# Tuning a helical minibinder against a bacterial toxin

The starting design was a 69-residue helical minibinder that lay with its first helix along the target and its third helix in support. The target was a toxin from Gammaproteobacteria, or possibly one domain of it.

Target sequence: MNRRYQLRQHAKDDLEQIWLYSAKQWGKAQANRYLSQLFHCLNQLADDPGLGTNREDLRPGYYSFSILQHRVFYLPNDTGIDVIAIIHQRMDVKSTNI

Starting binder sequence: DQLVEDITLIFYIQTKAVAENERERRIVRRYVGLFDREARRRNLTEEELFELKDVYDEAFIREIERVRQ

This is the structural model for those sequences.
Amino acid sequence: MNRRYQLRQHAKDDLEQIWLYSAKQWGKAQANRYLSQLFHCLNQLADDPGLGTNREDLRPGYYSFSILQHRVFYLPNDTGIDVIAIIHQRMDVKSTNI
Amino acid sequence: DQLVEDITLIFYIQTKAVAENERERRIVRRYVGLFDREARRRNLTEEELFELKDVYDEAFIREIERVRQ
């Protein structure tokens, strides 16, 4: 079985905002590099979904994992993981709609 | 191939940030589609995919400049 990650629309929107912020701060090349690093880590997480921390406190079956300056929220599934949101580590998760 | 999907998404995000109207968003979709199709046909490394993306980005920017006059 080929393990992969899939991005929910909210997570895609998160990535776009991360790219825009990073491009303004450090330029397009650095923004591309940061997203590439996030994707690499997401692929590793899809191969071993148990690396994350159980987040039943948020919703049944939720997990989280810190990647770079962000925290990824996801659900393990039969083919890997379903990425729900990618939130900056300093943000209060209760104030986000995940 | 997840690598191709990842870099295609980066290219889409990058070009979408440039587009200012529906005409230009159609140009985004055209160039992202061309990149994705060629990337899927080839067995490229990550470095080679970023190089290919830069080639398509250069062509995309030239087309945007052409339509803006």
């Amino acid at each position: 079985m080929n393990r992969r990650y899939q991005l929910r629309q909210h997570a895609k929107d998160d990535l776009e905002q991360i790219w825009l912020y990073s491009a303004k701060q450090w330029g397009k090349a650095q923004a591309n590099r940061y997203l590439s690093q996030l994707f690499h880590c997401l692929n590793q997480l899809a191969d071993d979904p148990g690396l994350g921390t159980n987040r039943e406190d948020l919703r049944p079956g939720y997990y989280s994992f810190s990647i770079l300056q962000h925290r990824v929220f996801y659900l393990p599934n039969d083919t890997g993981i379903d990425v729900i949101a990618i939130i900056h580590q300093r943000m209060d998760v209760k104030s986000t709609n995940i | 191939d997840q690598l191709v999907e990842d870099i295609t998404l980066i290219f889409y995000i990058q070009t979408k940030a440039v587009a200012e109207n529906e005409r230009e968003r159609r140009i985004v979709r055209r160039y992202v589609g061309l990149f994705d199709r060629e990337a899927r046909r080839r067995n490229l490394t990550e470095e080679e995919l970023f190089e290919l993306k830069d080639v398509y980005d250069e062509a995309f920017i030239r087309e945007i400049e052409r339509v803006r006059q």

The structures and outcomes here were computed rather than measured, so every effect on binding is a prediction.

At the beginning of helix 1, the binder's Gln2 rested against target Tyr5, Glu5 formed a salt bridge with target Arg4, and Asp6 hydrogen-bonded to Tyr5. Binder residues Asp6, Leu9 and Ile10 gathered around target Phe39, with Ile10 also reaching target Asn32 and Leu35. Further along, binder Ile13 met the target's Leu15, Glu16 and Trp19, while binder Gln14 lay against target Trp19 and Lys28 and hydrogen-bonded to Asn32. Binder Lys16 paired with target Glu16.

From helix 3, the binder's Glu46 and Phe50 contacted target Ser36, and its Asp57 formed a salt bridge with target Lys28. All mutations below are in the binder, and each variant was built from and compared with the current lead, the best design up to that point.

## 1. p.Leu9Phe/p.Lys16Arg

The variant p.Leu9Phe/p.Lys16Arg was predicted to bind far worse than the starting design, which remained the lead. Leu9 had leaned on target Phe39 and Lys16 had paired with target Glu16, but the variant could not be placed reliably on the target. A rigid ring may have crowded Phe39, or arginine may have suited the salt bridge less well despite keeping the charge. The two effects could not be separated.

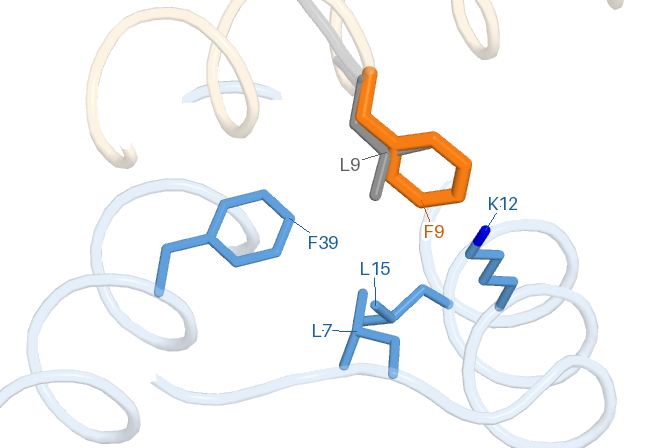
The p.Leu9Phe mutation, with the old side chain in gray, the new one in orange, and target Leu7, Lys12, Leu15 and Phe39 in blue. These views use one predicted model apiece and draw its polar contacts as dashes; some don't hold up in repeat predictions, and the text doesn't count them.

## 2. p.Gln2Lys/p.Ile10Arg

With p.Gln2Lys/p.Ile10Arg, the modelled interaction got much weaker, and the pair was dropped. Gln2 had touched target Tyr5, and Ile10 had nestled among target Asn32, Leu35 and Phe39. No dependable binding arrangement emerged for the variant. Burying arginine's charge against leucine and phenylalanine is a plausible cause, although Lys2 may have contributed.

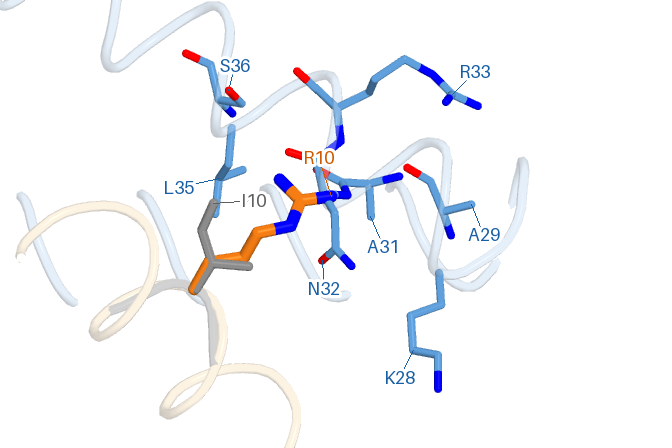
The p.Ile10Arg mutation, overlaid on the earlier design's pose, near target Lys28, Asn32, Leu35 and Ser36.

## 3. p.Asp6Glu/p.Asp57Tyr

Combining p.Asp6Glu/p.Asp57Tyr gave a design predicted to bind far more tightly, and it became the current lead. Glu6 kept aspartate's hydrogen bond to target Tyr5 and its contact with Phe39. It also settled against Tyr5 and hydrogen-bonded to target Asn43, presumably because glutamate reaches one carbon further.

Tyr57 replaced the salt bridge to target Lys28 with a hydrogen bond, and binder Gln14 lost its hydrogen bond to target Asn32. The contacts made Glu6 the likelier source of the gain, but this variant alone could not assign the credit.

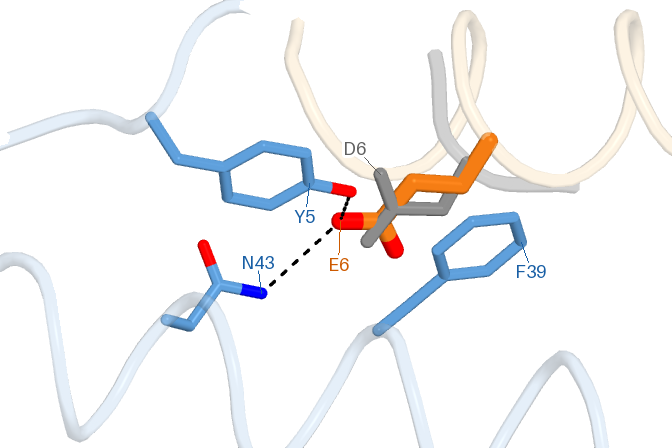
The p.Asp6Glu mutation beside target Tyr5, Phe39 and Asn43.

## 4. p.Gln14Trp

The p.Gln14Trp variant was predicted to bind much more weakly and was set aside. Gln14 had lain against target Trp19 and Lys28, whereas with tryptophan the binder's position became uncertain. The large double ring may simply not have fitted beside those residues.

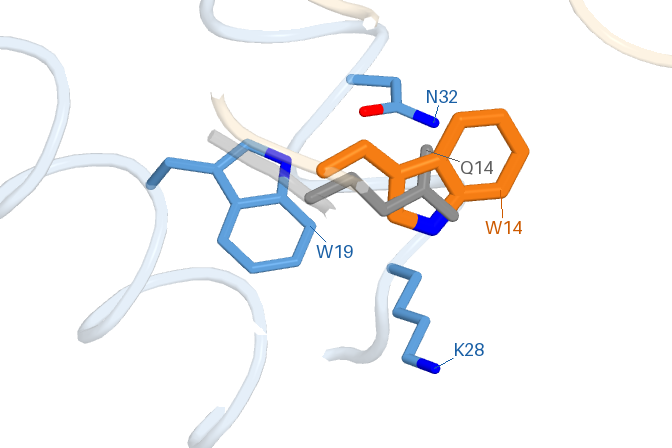
The p.Gln14Trp mutation with target Trp19, Lys28 and Asn32.

## 5. p.Gln14Ile

At the same position, p.Gln14Ile made the modelled interaction far weaker, so Gln14 stayed. There was no trustworthy complex to show what became of its contacts with target Trp19 and Lys28. Isoleucine is much smaller than tryptophan, but it branches right next to the backbone, which suggests that shape mattered here as well as size.

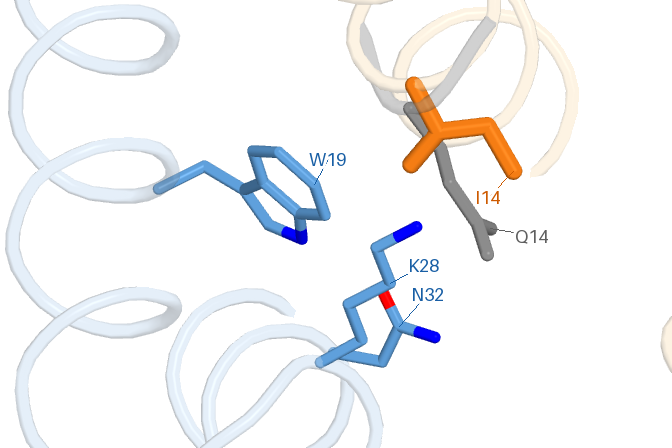
Target Trp19, Lys28 and Asn32 around the p.Gln14Ile mutation.

## 6. p.Gln2Gly/p.Glu6Ser

The double mutant p.Gln2Gly/p.Glu6Ser was predicted to bind far worse and was not kept. Ser6 still touched target Phe39 but lost glutamate's hydrogen bonds to target Tyr5 and Asn43. Gly2 gave up the Tyr5 contact and only grazed target Arg4, while binder Ile10 gained a contact with target Ser36. Serine was probably too short to stand in for glutamate, and glycine may also have loosened the start of the helix.

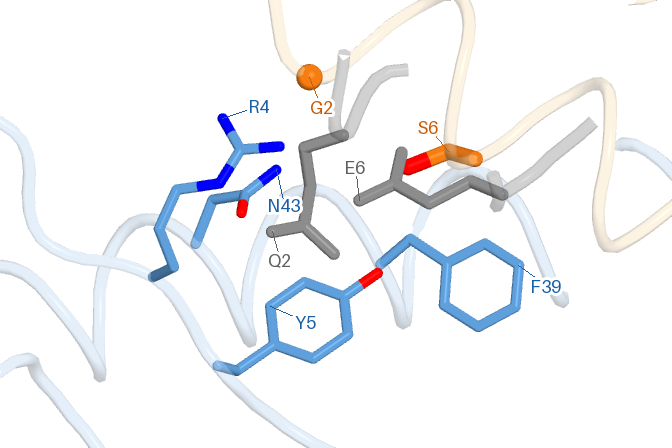
The p.Gln2Gly/p.Glu6Ser mutations with target Arg4, Tyr5, Phe39 and Asn43.

## 7. p.Ile13Phe

With p.Ile13Phe, the modelled interaction got stronger, and the variant took over as the current lead. Phe13 kept isoleucine's contacts with target Leu15, Glu16 and Trp19 and extended to target Leu35. The larger ring appeared to fill this mostly hydrophobic patch more completely, at least in this version of the binder.

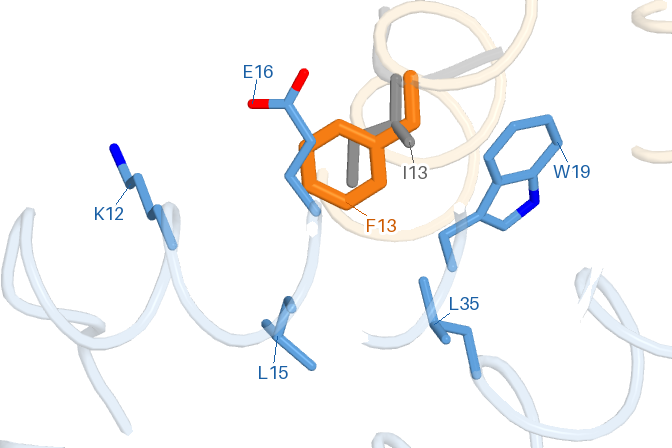
The p.Ile13Phe mutation among target Lys12, Leu15, Glu16, Trp19 and Leu35.

## 8. p.Gln14Phe

One residue along, p.Gln14Phe was predicted to bind much worse, leaving the lead unchanged. Glutamine had rested on target Trp19 and Lys28, and the variant found no convincing fit. Together with the tryptophan result, this suggested that position 14 had little room for an aromatic ring, even though its neighbor accepted one.

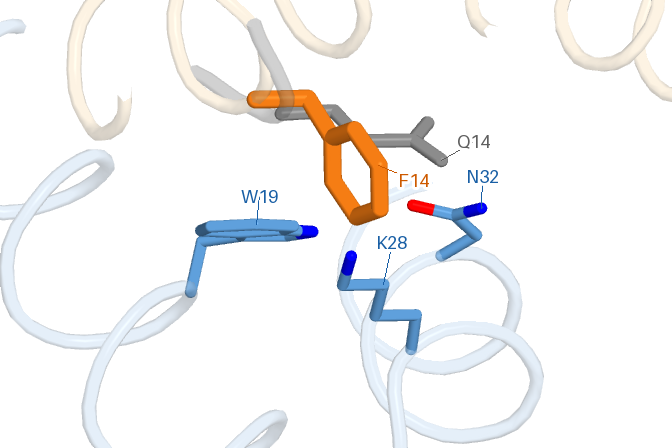
The p.Gln14Phe mutation next to target Trp19, Lys28 and Asn32.

## 9. p.Asp1Asn/p.Phe13Ile

The p.Asp1Asn/p.Phe13Ile variant was predicted to bind more weakly, and neither mutation was retained. Position 1 made no lasting contact with the target as either residue, while the return to Ile13 removed the contact with target Leu35. That loss was the visible difference, but removing a charge at the binder's tip could also have mattered.

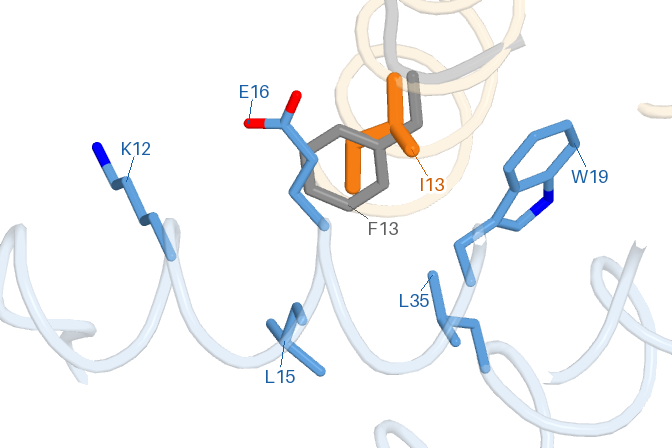
The p.Phe13Ile mutation with target Lys12, Leu15, Glu16, Trp19 and Leu35.

## 10. p.Glu22Ala

After p.Glu22Ala, predicted binding was about the same, and the lead kept Glu22. This position lay in helix 2, where neither glutamate nor alanine engaged the target steadily, so there was probably little at the interface to gain or lose.

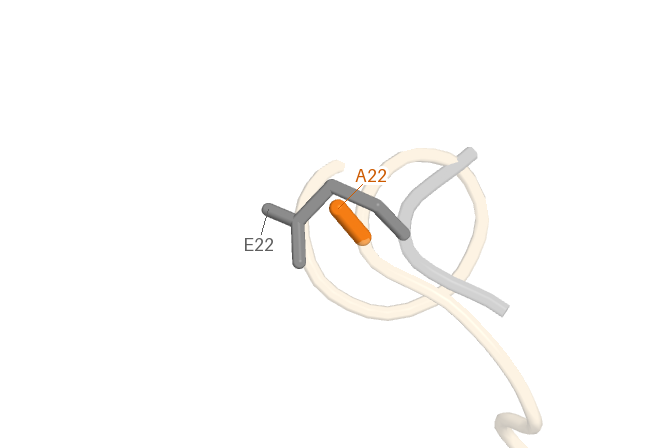
The p.Glu22Ala mutation, with no target residue close enough to be drawn.

## 11. p.Ile7His

The p.Ile7His variant was predicted to bind better and became the current lead. Ile7, in helix 1, had made no stable contact with the target, and His7 only brushed target Ser36, which hardly explains the gain.

The clearer changes were elsewhere. Binder Gln14 regained its hydrogen bond to target Asn32, binder Glu47 formed a salt bridge with target Arg33, and binder Phe50 came to rest against that same arginine. Histidine may have acted indirectly, by adjusting how helices 1 and 3 sat on the target.

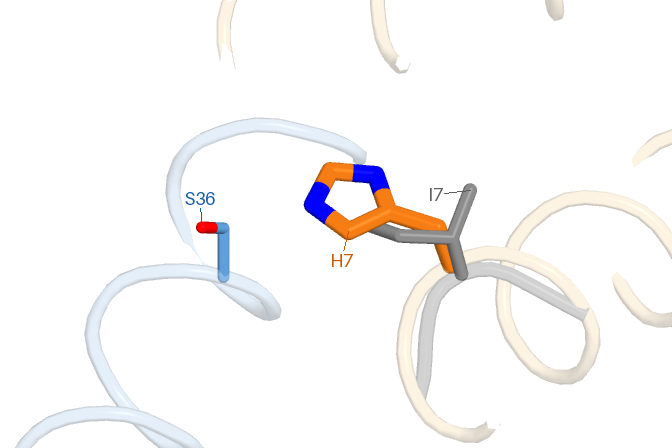
The p.Ile7His mutation near target Ser36.

## 12. p.Phe13Arg/p.Phe60Ala

Introducing p.Phe13Arg/p.Phe60Ala made the modelled interaction much weaker, and both mutations were discarded. Phe13 had sat among target Leu15, Glu16, Trp19 and Leu35, whereas Phe60 had no consistent target contact. The variant had no well-defined place on the target. Arginine likely suited the hydrophobic patch poorly, though losing Phe60 could also have disturbed the binder's own fold.

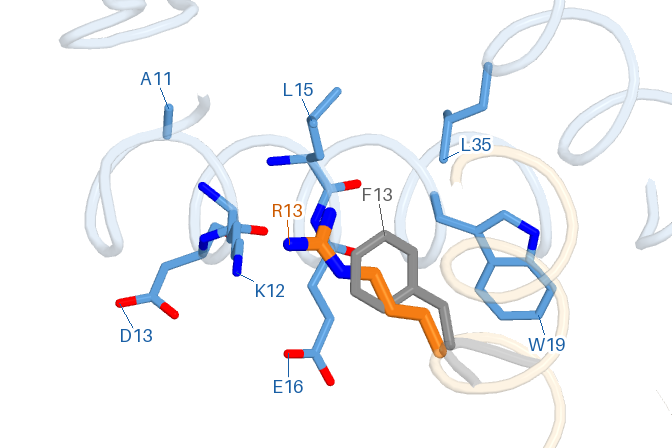
The p.Phe13Arg mutation, superimposed on the earlier design's pose, near target Lys12, Leu15, Glu16, Trp19 and Leu35.

## 13. p.Glu46Asn

The p.Glu46Asn variant was predicted to bind about as well as the lead and was not adopted. Glu46 had hydrogen-bonded to target Ser36, which the shorter asparagine scarcely reached. That bond seemed to be worth little, as is common where water can supply a substitute.

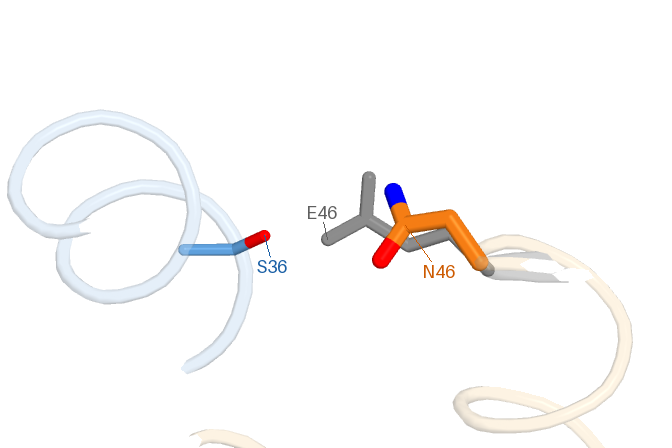
The p.Glu46Asn mutation beside target Ser36.

## 14. p.Phe13Ile

Made on its own, p.Phe13Ile left the modelled interaction essentially unchanged, and Phe13 stayed. Ile13 again kept target Leu15, Glu16 and Trp19 and lost Leu35. This time, binder Glu5 gained a salt bridge to target Arg4, binder Leu9 met target Phe39, and binder Gln2 traded its contact with target Tyr5 for a hydrogen bond to Arg4.

These shifts may have offset the loss. The advantage of phenylalanine thus seemed to depend on the rest of the binder, which now included His7.

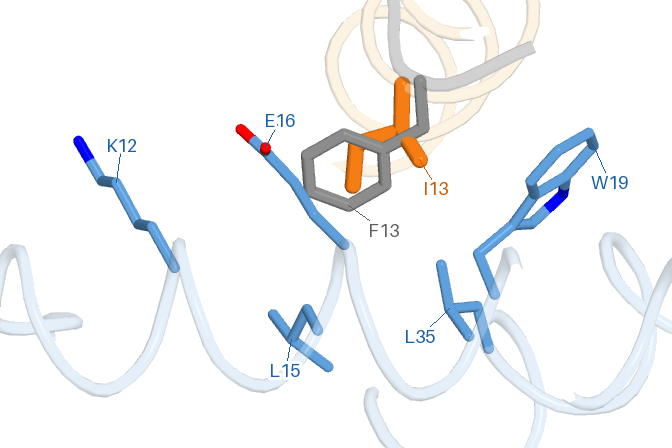
Target Lys12, Leu15, Glu16, Trp19 and Leu35 around the p.Phe13Ile mutation.

## 15. p.Phe13Asp

With p.Phe13Asp, the binder was predicted to bind far more weakly, so the lead stood. The ring that had touched target Leu15, Glu16, Trp19 and Leu35 was gone, and the complex could no longer be modelled with confidence. Aspartate would put a negative charge in a greasy patch, next to the like-charged Glu16. Position 13 apparently needed a hydrophobic side chain more than it needed a ring.

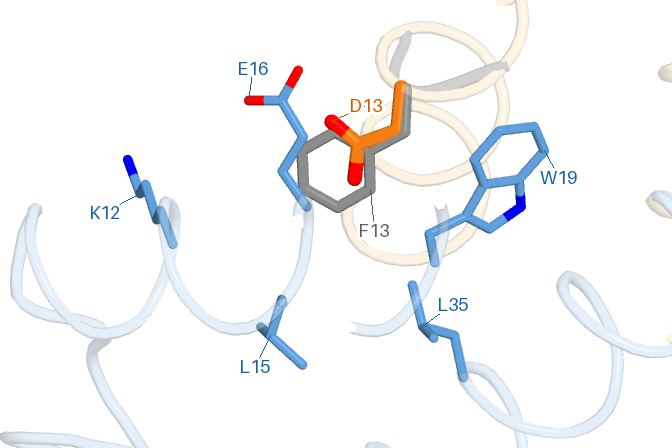
The p.Phe13Asp mutation, laid onto the earlier design's pose, with target Lys12, Leu15, Glu16, Trp19 and Leu35.

## 16. p.Glu6Lys/p.Ile10Leu

The pair p.Glu6Lys/p.Ile10Leu was predicted to bind much worse and went no further. Lys6 still lay against target Tyr5 and Phe39 but lacked the hydrogen bonds to Tyr5 and Asn43. Leu10 held on to target Leu35 and Phe39 while losing Asn32. Elsewhere, binder Ala17 parted from target Trp19, and binder Phe50 from target Ser36. Either mutation, or both, could have caused these scattered losses.

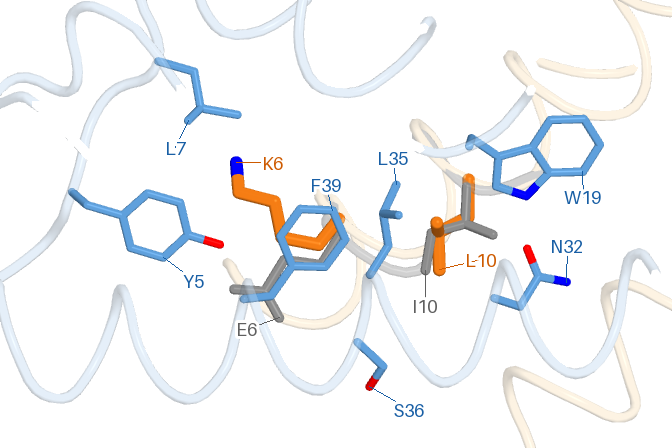
The p.Glu6Lys/p.Ile10Leu mutations with target residues including Tyr5, Asn32, Leu35 and Phe39.

## 17. p.Gln14Leu

Predicted binding held roughly level with p.Gln14Leu, and the lead retained glutamine. Leu14 preserved the contacts with target Trp19 and Lys28 but could not hydrogen-bond to Asn32, while binder Ile10 picked up target Ser36.

The hydrogen bond therefore looked dispensable. Like glutamine, leucine has neither a ring nor a branch next to the backbone, which may explain why it fared differently from tryptophan, phenylalanine and isoleucine. Those were tried before His7 arrived, however, so the comparison is imperfect.

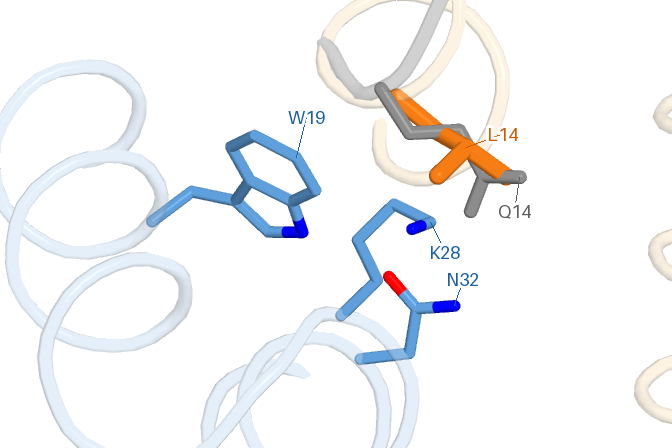
The p.Gln14Leu mutation with target Trp19, Lys28 and Asn32.

## 18. p.Glu6Lys

By itself, p.Glu6Lys made the modelled interaction far weaker, and Glu6 was kept. Lys6 touched only target Phe39, losing the hydrogen bonds to Tyr5 and Asn43, and binder Gln2 also came away from Tyr5. New contacts from binder Ile10 to target Ser36 and from binder Lys53 to target Asn32 did not make up the difference. Glutamate's side chain accepts hydrogen bonds while lysine's can only donate them, so length probably had to come with suitable chemistry.

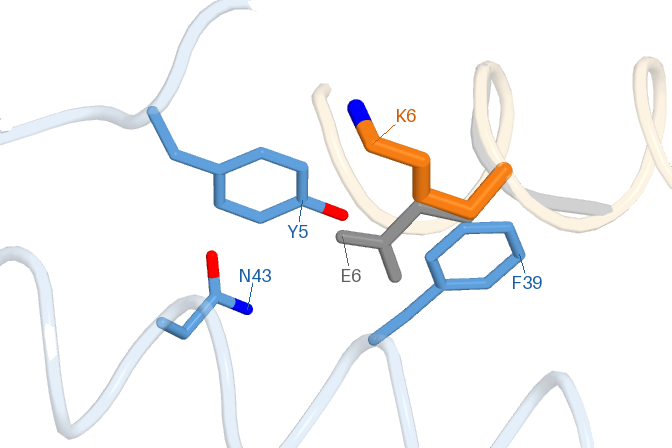
The p.Glu6Lys mutation near target Tyr5, Phe39 and Asn43.

## 19. p.Tyr57Asp

The reversion p.Tyr57Asp was predicted to bind about as tightly as the lead, which kept Tyr57. The tyrosine had been resting against target Lys28, and aspartate restored the original salt bridge. Binder Gln2 and Glu5 also gained polar contacts with target Arg4, and binder Lys53 met target Asn32. Since either residue served at position 57, the large gain in variant 3 probably came from Glu6, although the binder had changed in the meantime.

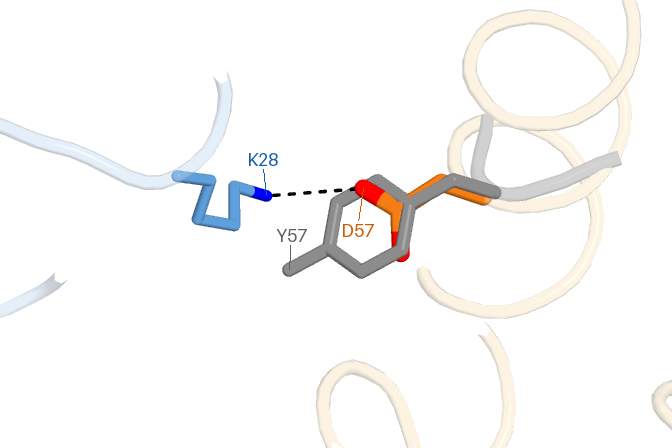
The p.Tyr57Asp mutation beside target Lys28.

## The final design

The best design overall was variant 11, which carried p.Asp6Glu/p.Ile7His/p.Ile13Phe/p.Asp57Tyr. It was predicted to bind far more tightly than the starting design, and its interface was modelled with confidence.

Final binder sequence: DQLVEEHTLIFYFQTKAVAENERERRIVRRYVGLFDREARRRNLTEEELFELKDVYYEAFIREIERVRQ

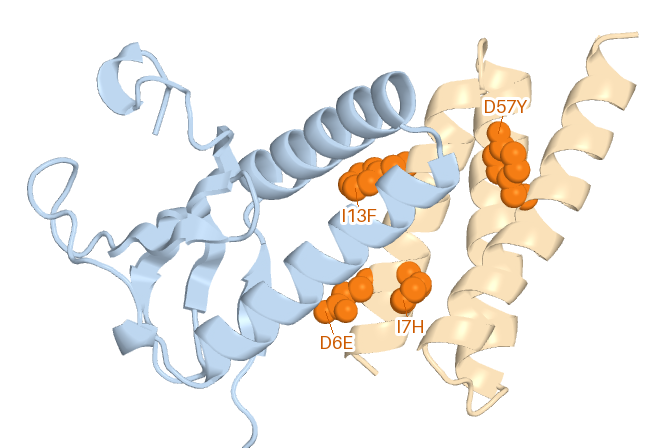
The whole final complex, with the target in pale blue, the binder in pale orange, and the side chains that differ from the start as orange spheres.

## What this target wants from a binder

The predictions favored an interface carried by helix 1, with a polar anchor next to a hydrophobic center. The anchor was glutamate at binder position 6, able to hydrogen-bond to both target Tyr5 and Asn43. In the center, position 13 needed a sizeable hydrophobic side chain against target Leu15 and Trp19, with phenylalanine also reaching Leu35 and matching or beating isoleucine. Binder Ile10 covered target Leu35 and Phe39 and looked worth keeping, though it was only ever changed alongside another residue.

At binder position 14, the models favored glutamine or leucine against target Trp19 and Lys28. Histidine was preferred to isoleucine at position 7, apparently through contacts made by other residues, including those of helix 3 with target Arg33. Binder positions 22, 46 and 57 tolerated the substitutions tried.

The clearest things to avoid, by these predictions, were lysine at position 6, aspartate at position 13, and an aromatic ring or isoleucine at position 14. Arginine at position 10 or 13 and serine at position 6 also looked unfavorable, though that evidence came only from double mutants.